Mutating a helical minibinder against a DUF3822 protein

The target is a DUF3822 domain-containing protein from Hymenobacteraceae: MNTSVPAFKQTQRVLDDAFDPSTSASAHLYISFGAHRIRLGVLDAERNKFVALEDYEAEMPSTVENAIATLQEMSSSNPLLQERKWEQVRVGIKNQQFTLIPETLFDLNAREEYLKLNAVLEPEQEVVEHHEHPRLELVNVFTIPAALQYWLDNQFLDTPVEFVHQTSALMEGFLHMAERSTRPQLYVYVDKNYVTLVVLQGLKLEFCNSFFFASSEDFIYYVLFVLQEKKMNPDQDQVTVWGELMLDSELSEVLRTYIRNVHFGKKLSGVGFSYRFDALFNHRNFDLYSLHFCD

The starting design is an 80-residue minibinder: MSEEFFKEFRKLLDKEIEEAQKLAKKIEKRKKKKSDDDDDDDDVEEDFDKARDVLINFFVGIYSYRALQRFFRLLRRRRR

This is the structural model for those sequences.
């Protein structure tokens, strides 16, 4: 029996007039997957240019299972999700079940032990994966919904599906945006009720973690905490904001109350964008675009 | 709100830090057991010490309970 699935609403669709799905063999498909939101992005690899974006959000509380079912239903009518050859397929997993491990301490057989430090695992429903960051000398260990991995691997038989965590994409993306400065810089990424905080000094990662917040007070607490722990100066050091945060929001107001140099992020450098992307806020979808740099 | 939140947050982070340190030492011991070339224990131990600090910094963050309490006091003062 096919029960009702919570509706996901298409909240954005951008398509370059010249993009033709039949040319997917020279294109990259990027998928950002979470319980409440699914995004698809297409990069034309020959032009090094994003040419399509589709954004789907759940209209009411949703589960990972509901999001998987939605993705499966979309494949009946969405050419991007139908079987075809891509040059690359990469999927960013949005969850809080991840652990960053220095290479020196990484052990393939200890991945579940590291994850259990901050997550309760369901081994029949979840697969443990990892993604190496050689430039950062660390490994990101995370979980993937088993049903999602199985379905995607069978959906794209001619192109191996690579899974990375959202924080892997963010770290690599911020590295590409980083200015060579002797001062540390804070990158603030907001995704619903989670804030991911990244500190880079030069091209070295000094901090990366994600925190739940229920209020603007929780939010600013975590931001100021990280500034303090990294010996940053809220009156002098640079803070950039990304993700789902608006200029006139309460979160933006509280940041500016305590931090002098707050700026909204620019579109990811190192890739191009169809002019159709000019309708989108520059600081949004950074995690999706940053999947490009997760080699 | 902030005093109770701070105490519970700190308690959780202290527990996670302790457990992360125990796991790192377990993995460190396992990796040292596989290596027979450790005539210079100071260099190997320093590398693992640095890695443990990095793990704590990335996993739960490094903080001082007193610094966090001072932070809450400053935060409340600035909002008033």
């Amino acid at each position: 029996m096919n029960t009702s699935v919570p509706a996901f609403k298409q909240t954005q669709r951008v398509l370059d007039d010249a993009f033709d799905p039949s040319t997917s063999a020279s294109a990259h498909l990027y998928i950002s997957f979470g319980a409440h939101r699914i995004r698809l992005g297409v990069l034309d690899a020959e032009r090094n240019k994003f040419v399509a974006l589709e954004d789907y959000e759940a209209e009411m509380p949703s589960t990972v299972e509901n999001a998987i079912a939605t993705l499966q239903e979309m494949s009946s009518s969405n050419p991007l999700l139908q079987e075809r050859k891509w040059e690359q397929v990469r999927v960013g997993i949005k969850n809080q079940q991840f652990t960053l491990i220095p290479e020196t301490l990484f052990d393939l057989n200890a991945r579940e032990e590291y994850l259990k430090l901050n997550a309760v695992l369901e081994p029949e429903q979840e697969v443990v994966e990892h993604h190496e960051h050689p430039r950062l000398e660390l490994v990101n260990v995370f979980t993937i919904p088993a049903a999602l991995q199985y379905w995607l691997d069978n959906q794209f038989l001619d192109t191996p599906v690579e899974f990375v965590h959202q924080t892997s994409a963010l770290m690599e993306g911020f590295l590409h945006m980083a200015e060579r400065s002797t001062r540390p810089q804070l990158y603030v990424y907001v995704d619903k009720n989670y804030v991911t905080l990244v500190v880079l000094q030069g091209l070295k990662l000094e901090f990366c973690n994600s925190f739940f917040f229920a209020s603007s007070e929780d939010f600013i607490y975590y931001v100021l905490f990280v500034l303090q722990e990294k010996k940053m100066n809220p009156d002098q050091d640079q803070v950039t904001v990304w993700g789902e945060l608006m200029l006139d929001s309460e979160l933006s107001e509280v940041l500016r109350t305590y931090i002098r140099n707050v700026h909204f992020g620019k579109k990811l450098s190192g890739v191009g964008f169809s002019y159709r992307f000019d309708a989108l806020f520059n600081h949004r979808n950074f995690d999706l675009y940053s999947l490009h740099f997760c080699d | 709100m902030s005093e109770e939140f701070f105490k519970e947050f700190r308690k959780l982070l202290d527990k996670e830090i302790e457990e992360a340190q125990k796991l790192a030492k377990k993995i460190e011991k396992r990796k040292k057991k596989k290596s027979d070339d450790d005539d210079d224990d100071d260099d190997v131990e320093e590398d693992f010490d640095k890695a443990r600090d990095v793990l704590i910094n990335f996993f739960v963050g490094i903080y001082s309970y007193r610094a966090l309490q001072r932070f809450f006091r400053l935060l409340r003062r600035r909002r008033r």

The binder's two helices lie across a site with two main parts. In one, the target's P102, T104, L105, Y114 and L117 offer a largely nonpolar surface to binder residues including L23, I27, F48, A51 and L55. At its rim, binder K26 and R30 form salt bridges with target E113, and R30 also pairs with D107. In the other, the target's helical residues Y221 and F225 meet L68 and F72, farther along the binder's second helix. Between these stretches of the binder, F58 rests on the target's strand residues L100, L138 and L205.

All structures and outcomes here come from computation, and no affinity has been measured. Each variant is compared with the parent, the best design up to that point, and every mutation is in the binder.

1. What happens with F9E+L68I+R79D, which changes both helices and the tail? Computed binding stays about level. E9 gains a hydrogen bond to target Y221, where F9 had no stable contact, and I68 covers Y221 and F225 just as leucine did. Position 79 stays out of the interface, while binder L55 loses target Y114. Gains and losses may cancel, or each may matter little. The starting design remains the parent.

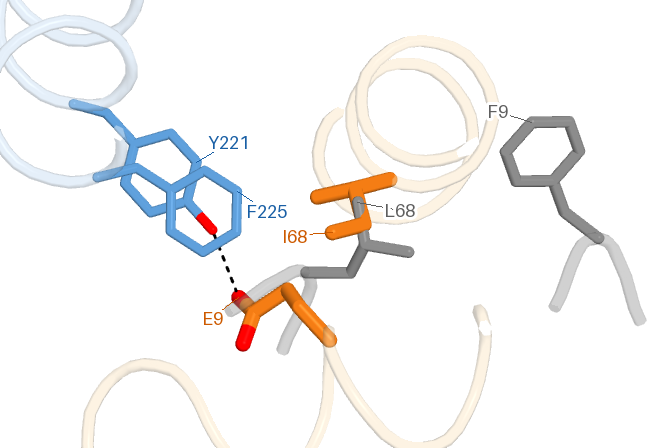
L68I and F9E beside target Y221 and F225, with the old binder laid onto the new pose, old side chains in gray, new ones in orange and target residues in blue. Dashes in these pictures mark polar contacts in a single prediction; only those that persist from model to model count as bonds in the text.

2. How does the second helix take two larger side chains, A51V+I62Y? The variant is predicted to bind worse, and it cannot be placed reliably on the target. In the parent, A51 sits against target P102, T104 and L105, while I62 has no lasting contact. A branched valine may crowd the space that a methyl group fills, but the tyrosine could also be responsible. Neither is kept.

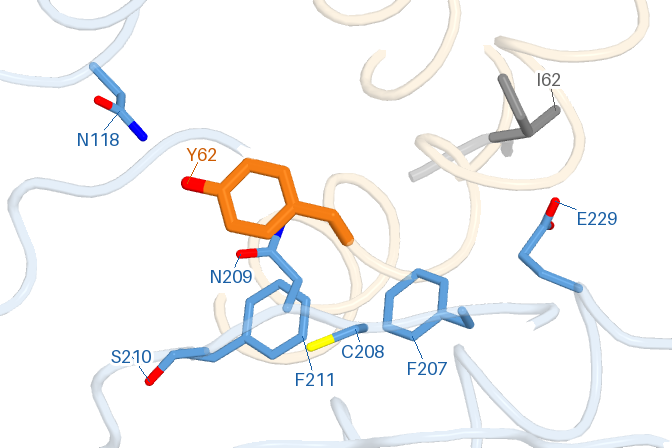
I62Y near target N118, F207, N209 and F211, with the variant laid onto the parent's pose.

3. What about M1F+L55F+L68Q, two new rings and an amide? Computed binding goes up, and this variant becomes the parent. In the middle of the second helix, F55 keeps leucine's contacts with target P102, L105 and Y114 and also reaches L117. At the N-terminus, where methionine was unengaged, F1 lies against target I220, Y221, L224 and Y258, and binder F6 now meets L224, F225 and Q228. Q68 gives up leucine's hold on Y221 and F225 and only grazes F211, F212 and Y222. Fuller burial of nonpolar surface plausibly outweighs that loss and a broken salt bridge between R30 and target D107, though no mutation can take the credit alone.

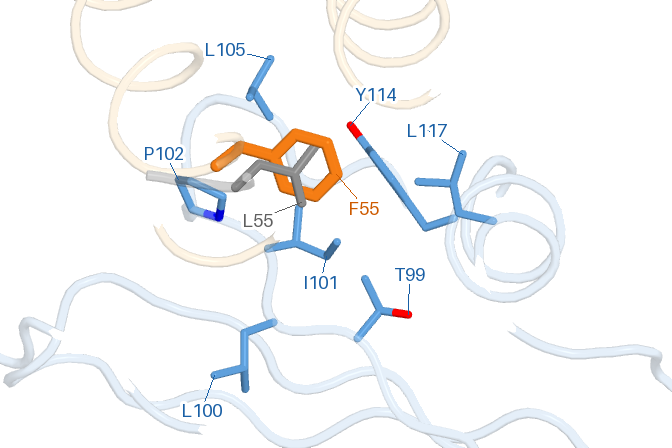
L55F among target P102, L105, Y114 and L117.

4. Can polar residues stand in at one position on each helix, as in I27H+Y63N? Computed binding drops sharply, and no dependable model of the complex emerges. In the parent, I27 nestles against target A110 and Y114, and Y63 leans on F211. Histidine and asparagine are both less suited to such nonpolar partners, so either change could undermine the fit. The parent stands.

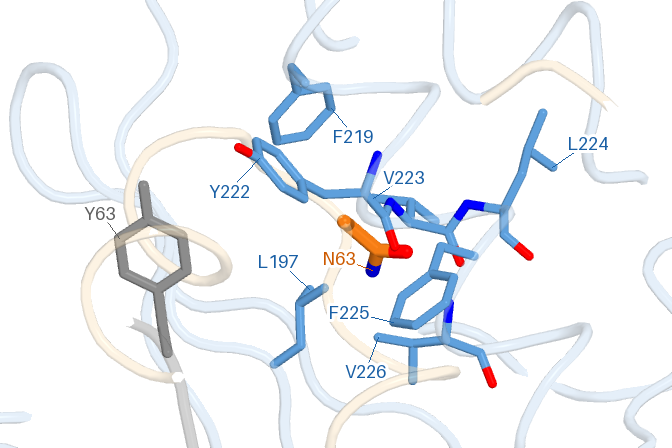
Y63N near target Y222 and F225, with the variant laid onto the parent's pose.

5. Where does A51G+F71Y lead, removing a methyl and adding a hydroxyl? It is predicted to bind worse and is dropped. A51 was seated on target T104 and L105, whereas G51 only brushes them and P102. Y71 loses the contacts that phenylalanine made with Y221 and Y222, and the binder's G61 loses its backbone hydrogen bond to target N209. Glycine may leave a gap and loosen the helix, though its effect is not isolated.

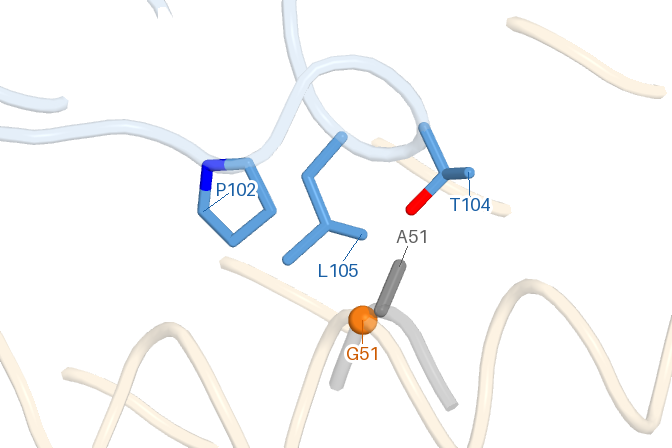
A51G facing target P102, T104 and L105.

6. What if position 51 grows instead, in F1Y+A51F? Computed binding goes down, so the parent is unchanged. F51 touches target T104 but no longer L105, and Y1 retains only L224 of its former partners. Binder K26 loses its salt bridge to E113, and K31 its hydrogen bonds to the backbone of T104 and F106. Binder I27 and F59 pick up contacts, which suggests a shifted fit, perhaps because the ring at 51 needs more room than the site offers.

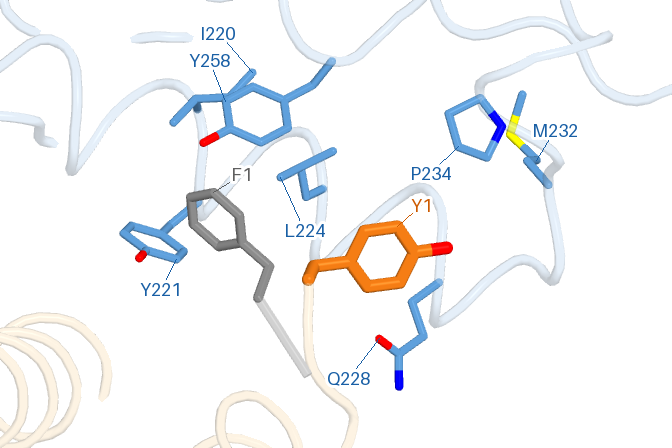
F1Y near target I220, Y221, L224 and Y258.

7. How does E16M+F55L fare, with methionine in the first helix and leucine restored in the second? This pair is predicted to bind worse and is set aside. L55 touches target I101, P102 and L105, but lets go of Y114 and L117. M16 loses even the faint contact that glutamate had with L117, and binder F1 and F6 slip off target L224. Together with variant 3, this suggests that phenylalanine spans the surface opposite 55 better than leucine does, although other mutations accompany it both times.

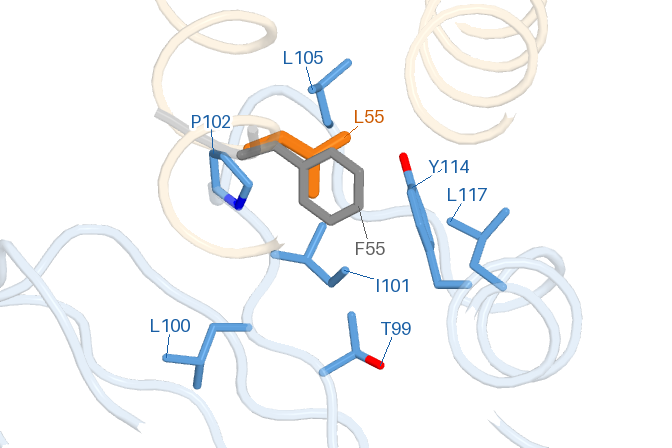
F55L among target I101, P102, L105, Y114 and L117.

8. What comes of enlarging three side chains with L13F+A20Q+Y63W? The design is predicted to bind far worse, its position on the target is uncertain, and it is discarded. In the parent, L13 skims target F225, A20 skims L117, and Y63 rests on F211. A light contact need not mean there is space to spare, and any of these larger residues might obstruct docking.

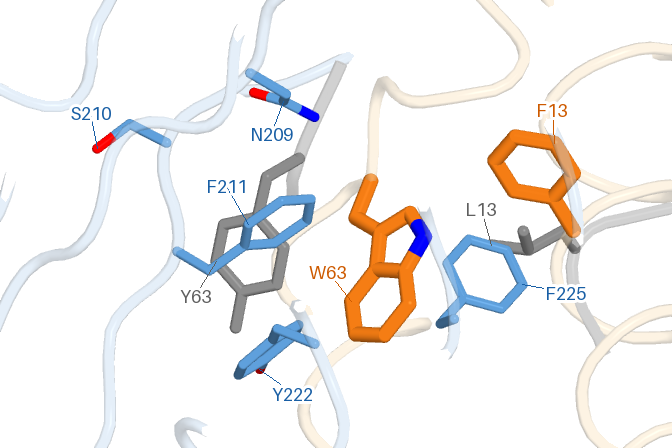
Y63W and L13F near target F211, Y222 and F225.

9. And A20W+F71M, which adds a large ring to one helix and takes a ring from the other? Computed binding falls steeply, and the parent stays. W20 does make contact with target Y114 and L117, where alanine only grazed L117. However, binder A51 loses target T104, K31 loses its contact with F106, and K34 its salt bridge to D107. M71 keeps just a trace of contact with Y222. The tryptophan may act as a wedge, gaining contacts of its own at the expense of others.

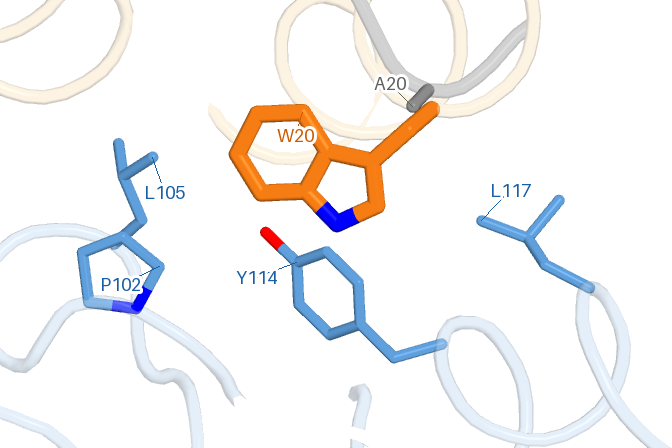
A20W beside target P102, L105, Y114 and L117.

10. What follows when three phenylalanines become aliphatic in F9L+F59V+F71M? The variant is predicted to bind worse and is not carried forward. L9 preserves the contact that F9 has with target F225 in this parent. The short V59 no longer reaches L117, M71 leaves Y221 and Y222, and the salt bridge from binder K34 to D107 disappears. Reduced nonpolar coverage is a reasonable explanation, but the cost cannot be assigned to one position.

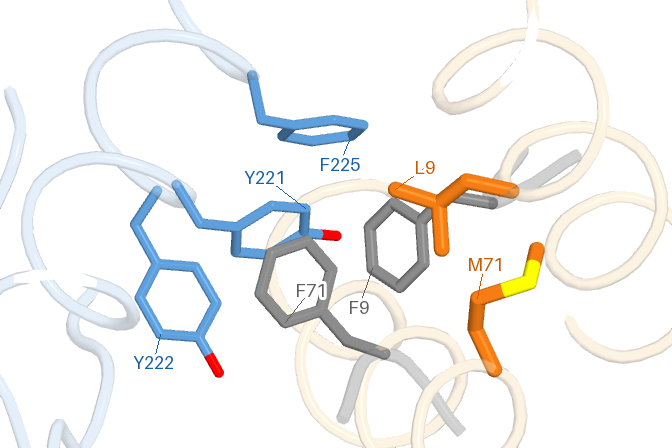
F9L and F71M near target Y221, Y222 and F225.

11. How do the small, branched residues of F5V+F55T perform? Computed binding goes down, leaving the parent in place. V5 still meets target Y221, as F5 did. T55, by contrast, makes only glancing contact with P102 and L105 and none with Y114 or L117. The polar links from binder K26 to E113 and from K31 to the target backbone also vanish. Threonine is probably too short and polar for this broad hydrophobic surface.

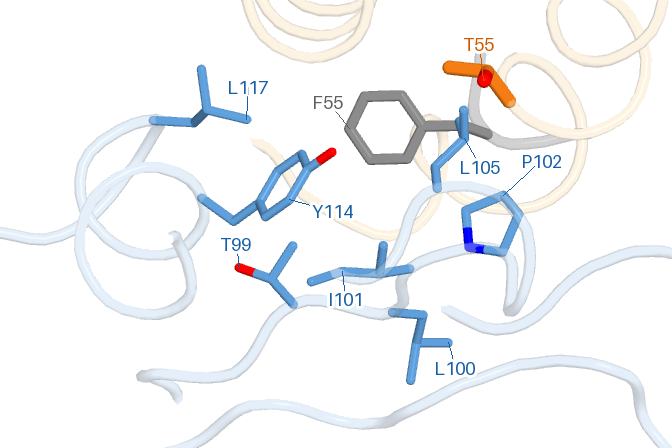
F55T among target P102, L105, Y114 and L117.

12. What does E16K+F71L do, pairing a charge reversal with a smaller hydrophobe? It is predicted to bind better and becomes the parent. Where E16 just brushed target L117, K16 hydrogen-bonds to that residue's backbone, as suits a long side chain tipped with a donor. Binder I62 gains contact with target N209, Y65 with F211, and K31 with T104. L71 has no persistent contact, and binder F1 and F6 lose L224. Those contacts thus appear dispensable, which cautions against blaming the earlier declines on their loss. The new hydrogen bond may help, but it is not tested alone.

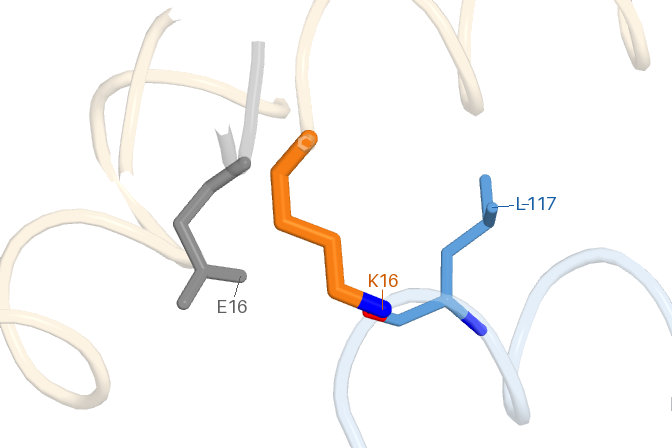
E16K next to target L117.

13. Is there a place for two neighboring hydrophobes, E19V+A20L, in the first helix? Computed binding goes down a long way, with no trustworthy docking, and both are dropped. The parent's E19 and A20 each touch target L117 only lightly. Glutamine, tryptophan and leucine at 20 have now each accompanied a large decline. That points to a need for a small residue there, though each came with other mutations.

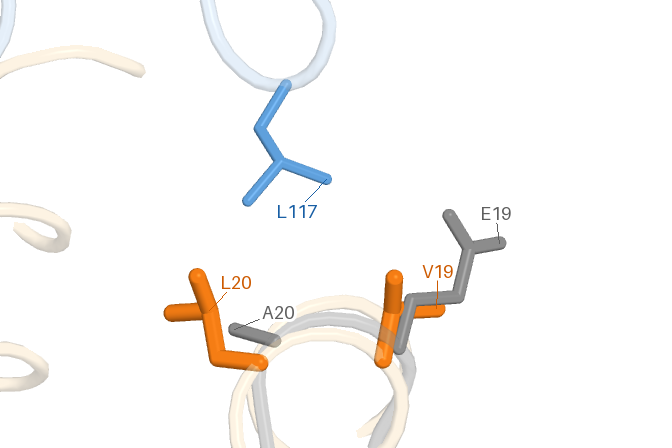
A20L and E19V next to target L117.

14. What is the effect of larger rings near either end, F6W+L75F? Computed binding rises, making this the new parent. F6 had no stable contact in the preceding parent, whereas W6 reaches target F225, and its broad indole is a natural partner for that ring. Neither leucine nor phenylalanine at 75 engages the target. The contacts therefore point toward W6, although an indirect contribution from F75 remains possible.

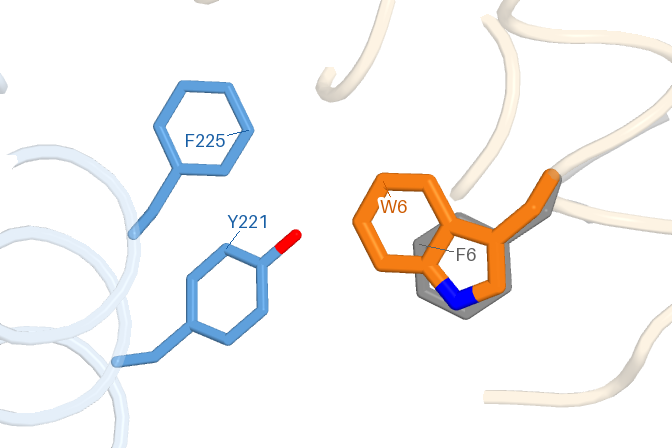
F6W beside target Y221 and F225.

15. What happens with K16F+F55V, which puts a ring on the first helix and removes one from the second? The variant is predicted to bind much worse, and its placement cannot be trusted. F16 has no side-chain donor to replace the hydrogen bond from K16 to the backbone of target L117. Valine is probably too small to bridge I101, P102, Y114 and L117 as F55 does. Either loss could matter, and neither mutation is kept.

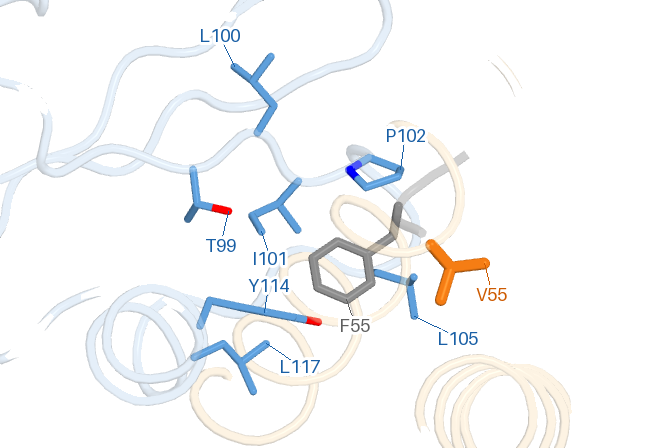
F55V among target I101, P102, Y114 and L117, with the variant laid onto the parent's pose.

The best design is variant 14, which carries M1F+F6W+E16K+L55F+L68Q+F71L+L75F. It is predicted to bind far better than the start, with a confidently modelled interface.

Its sequence is: FSEEFWKEFRKLLDKKIEEAQKLAKKIEKRKKKKSDDDDDDDDVEEDFDKARDVFINFFVGIYSYRAQQRLFRLFRRRRR

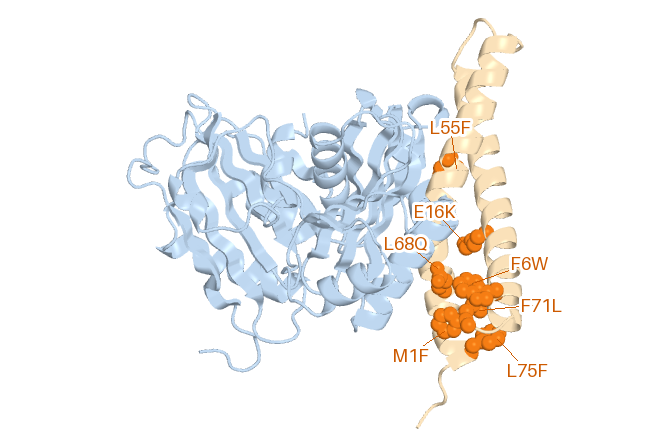
The whole final complex, with the target in pale blue, the binder in pale orange and side chains that differ from the start as orange spheres.

What does this target want from a binder? The predictions favor good nonpolar coverage of the surface around target P102, L105, Y114 and L117. Phenylalanine at binder position 55 is central, supported by L23, I27, F48, V54 and F59, with alanines at 20 and 51 where room appears limited. Binder F58 and I62 cover the adjoining strands. Target Y221, Y222, F225 and nearby F211 take aromatic partners in binder F1, W6, Y65 and F72, along with hydrogen bonds from Q68 and Q69 to the tyrosines.

At the rim, the models favor long, basic side chains. Binder K26 and R30 pair with target E113 and K34 with D107, while K16, K31 and R66 donate hydrogen bonds to the target backbone. Binder N57 and the backbone of G61 and I62 add polar links along the target's strand at E206 and N209.

The predictions argue against shrinking binder residue 55, enlarging 20, replacing A51 with either glycine or something bulkier, and putting a hydrophobe at 16. Changing I27 or Y63 also looks risky. Because every variant combines mutations, these preferences are inferences, strongest where several substitutions at a position agree.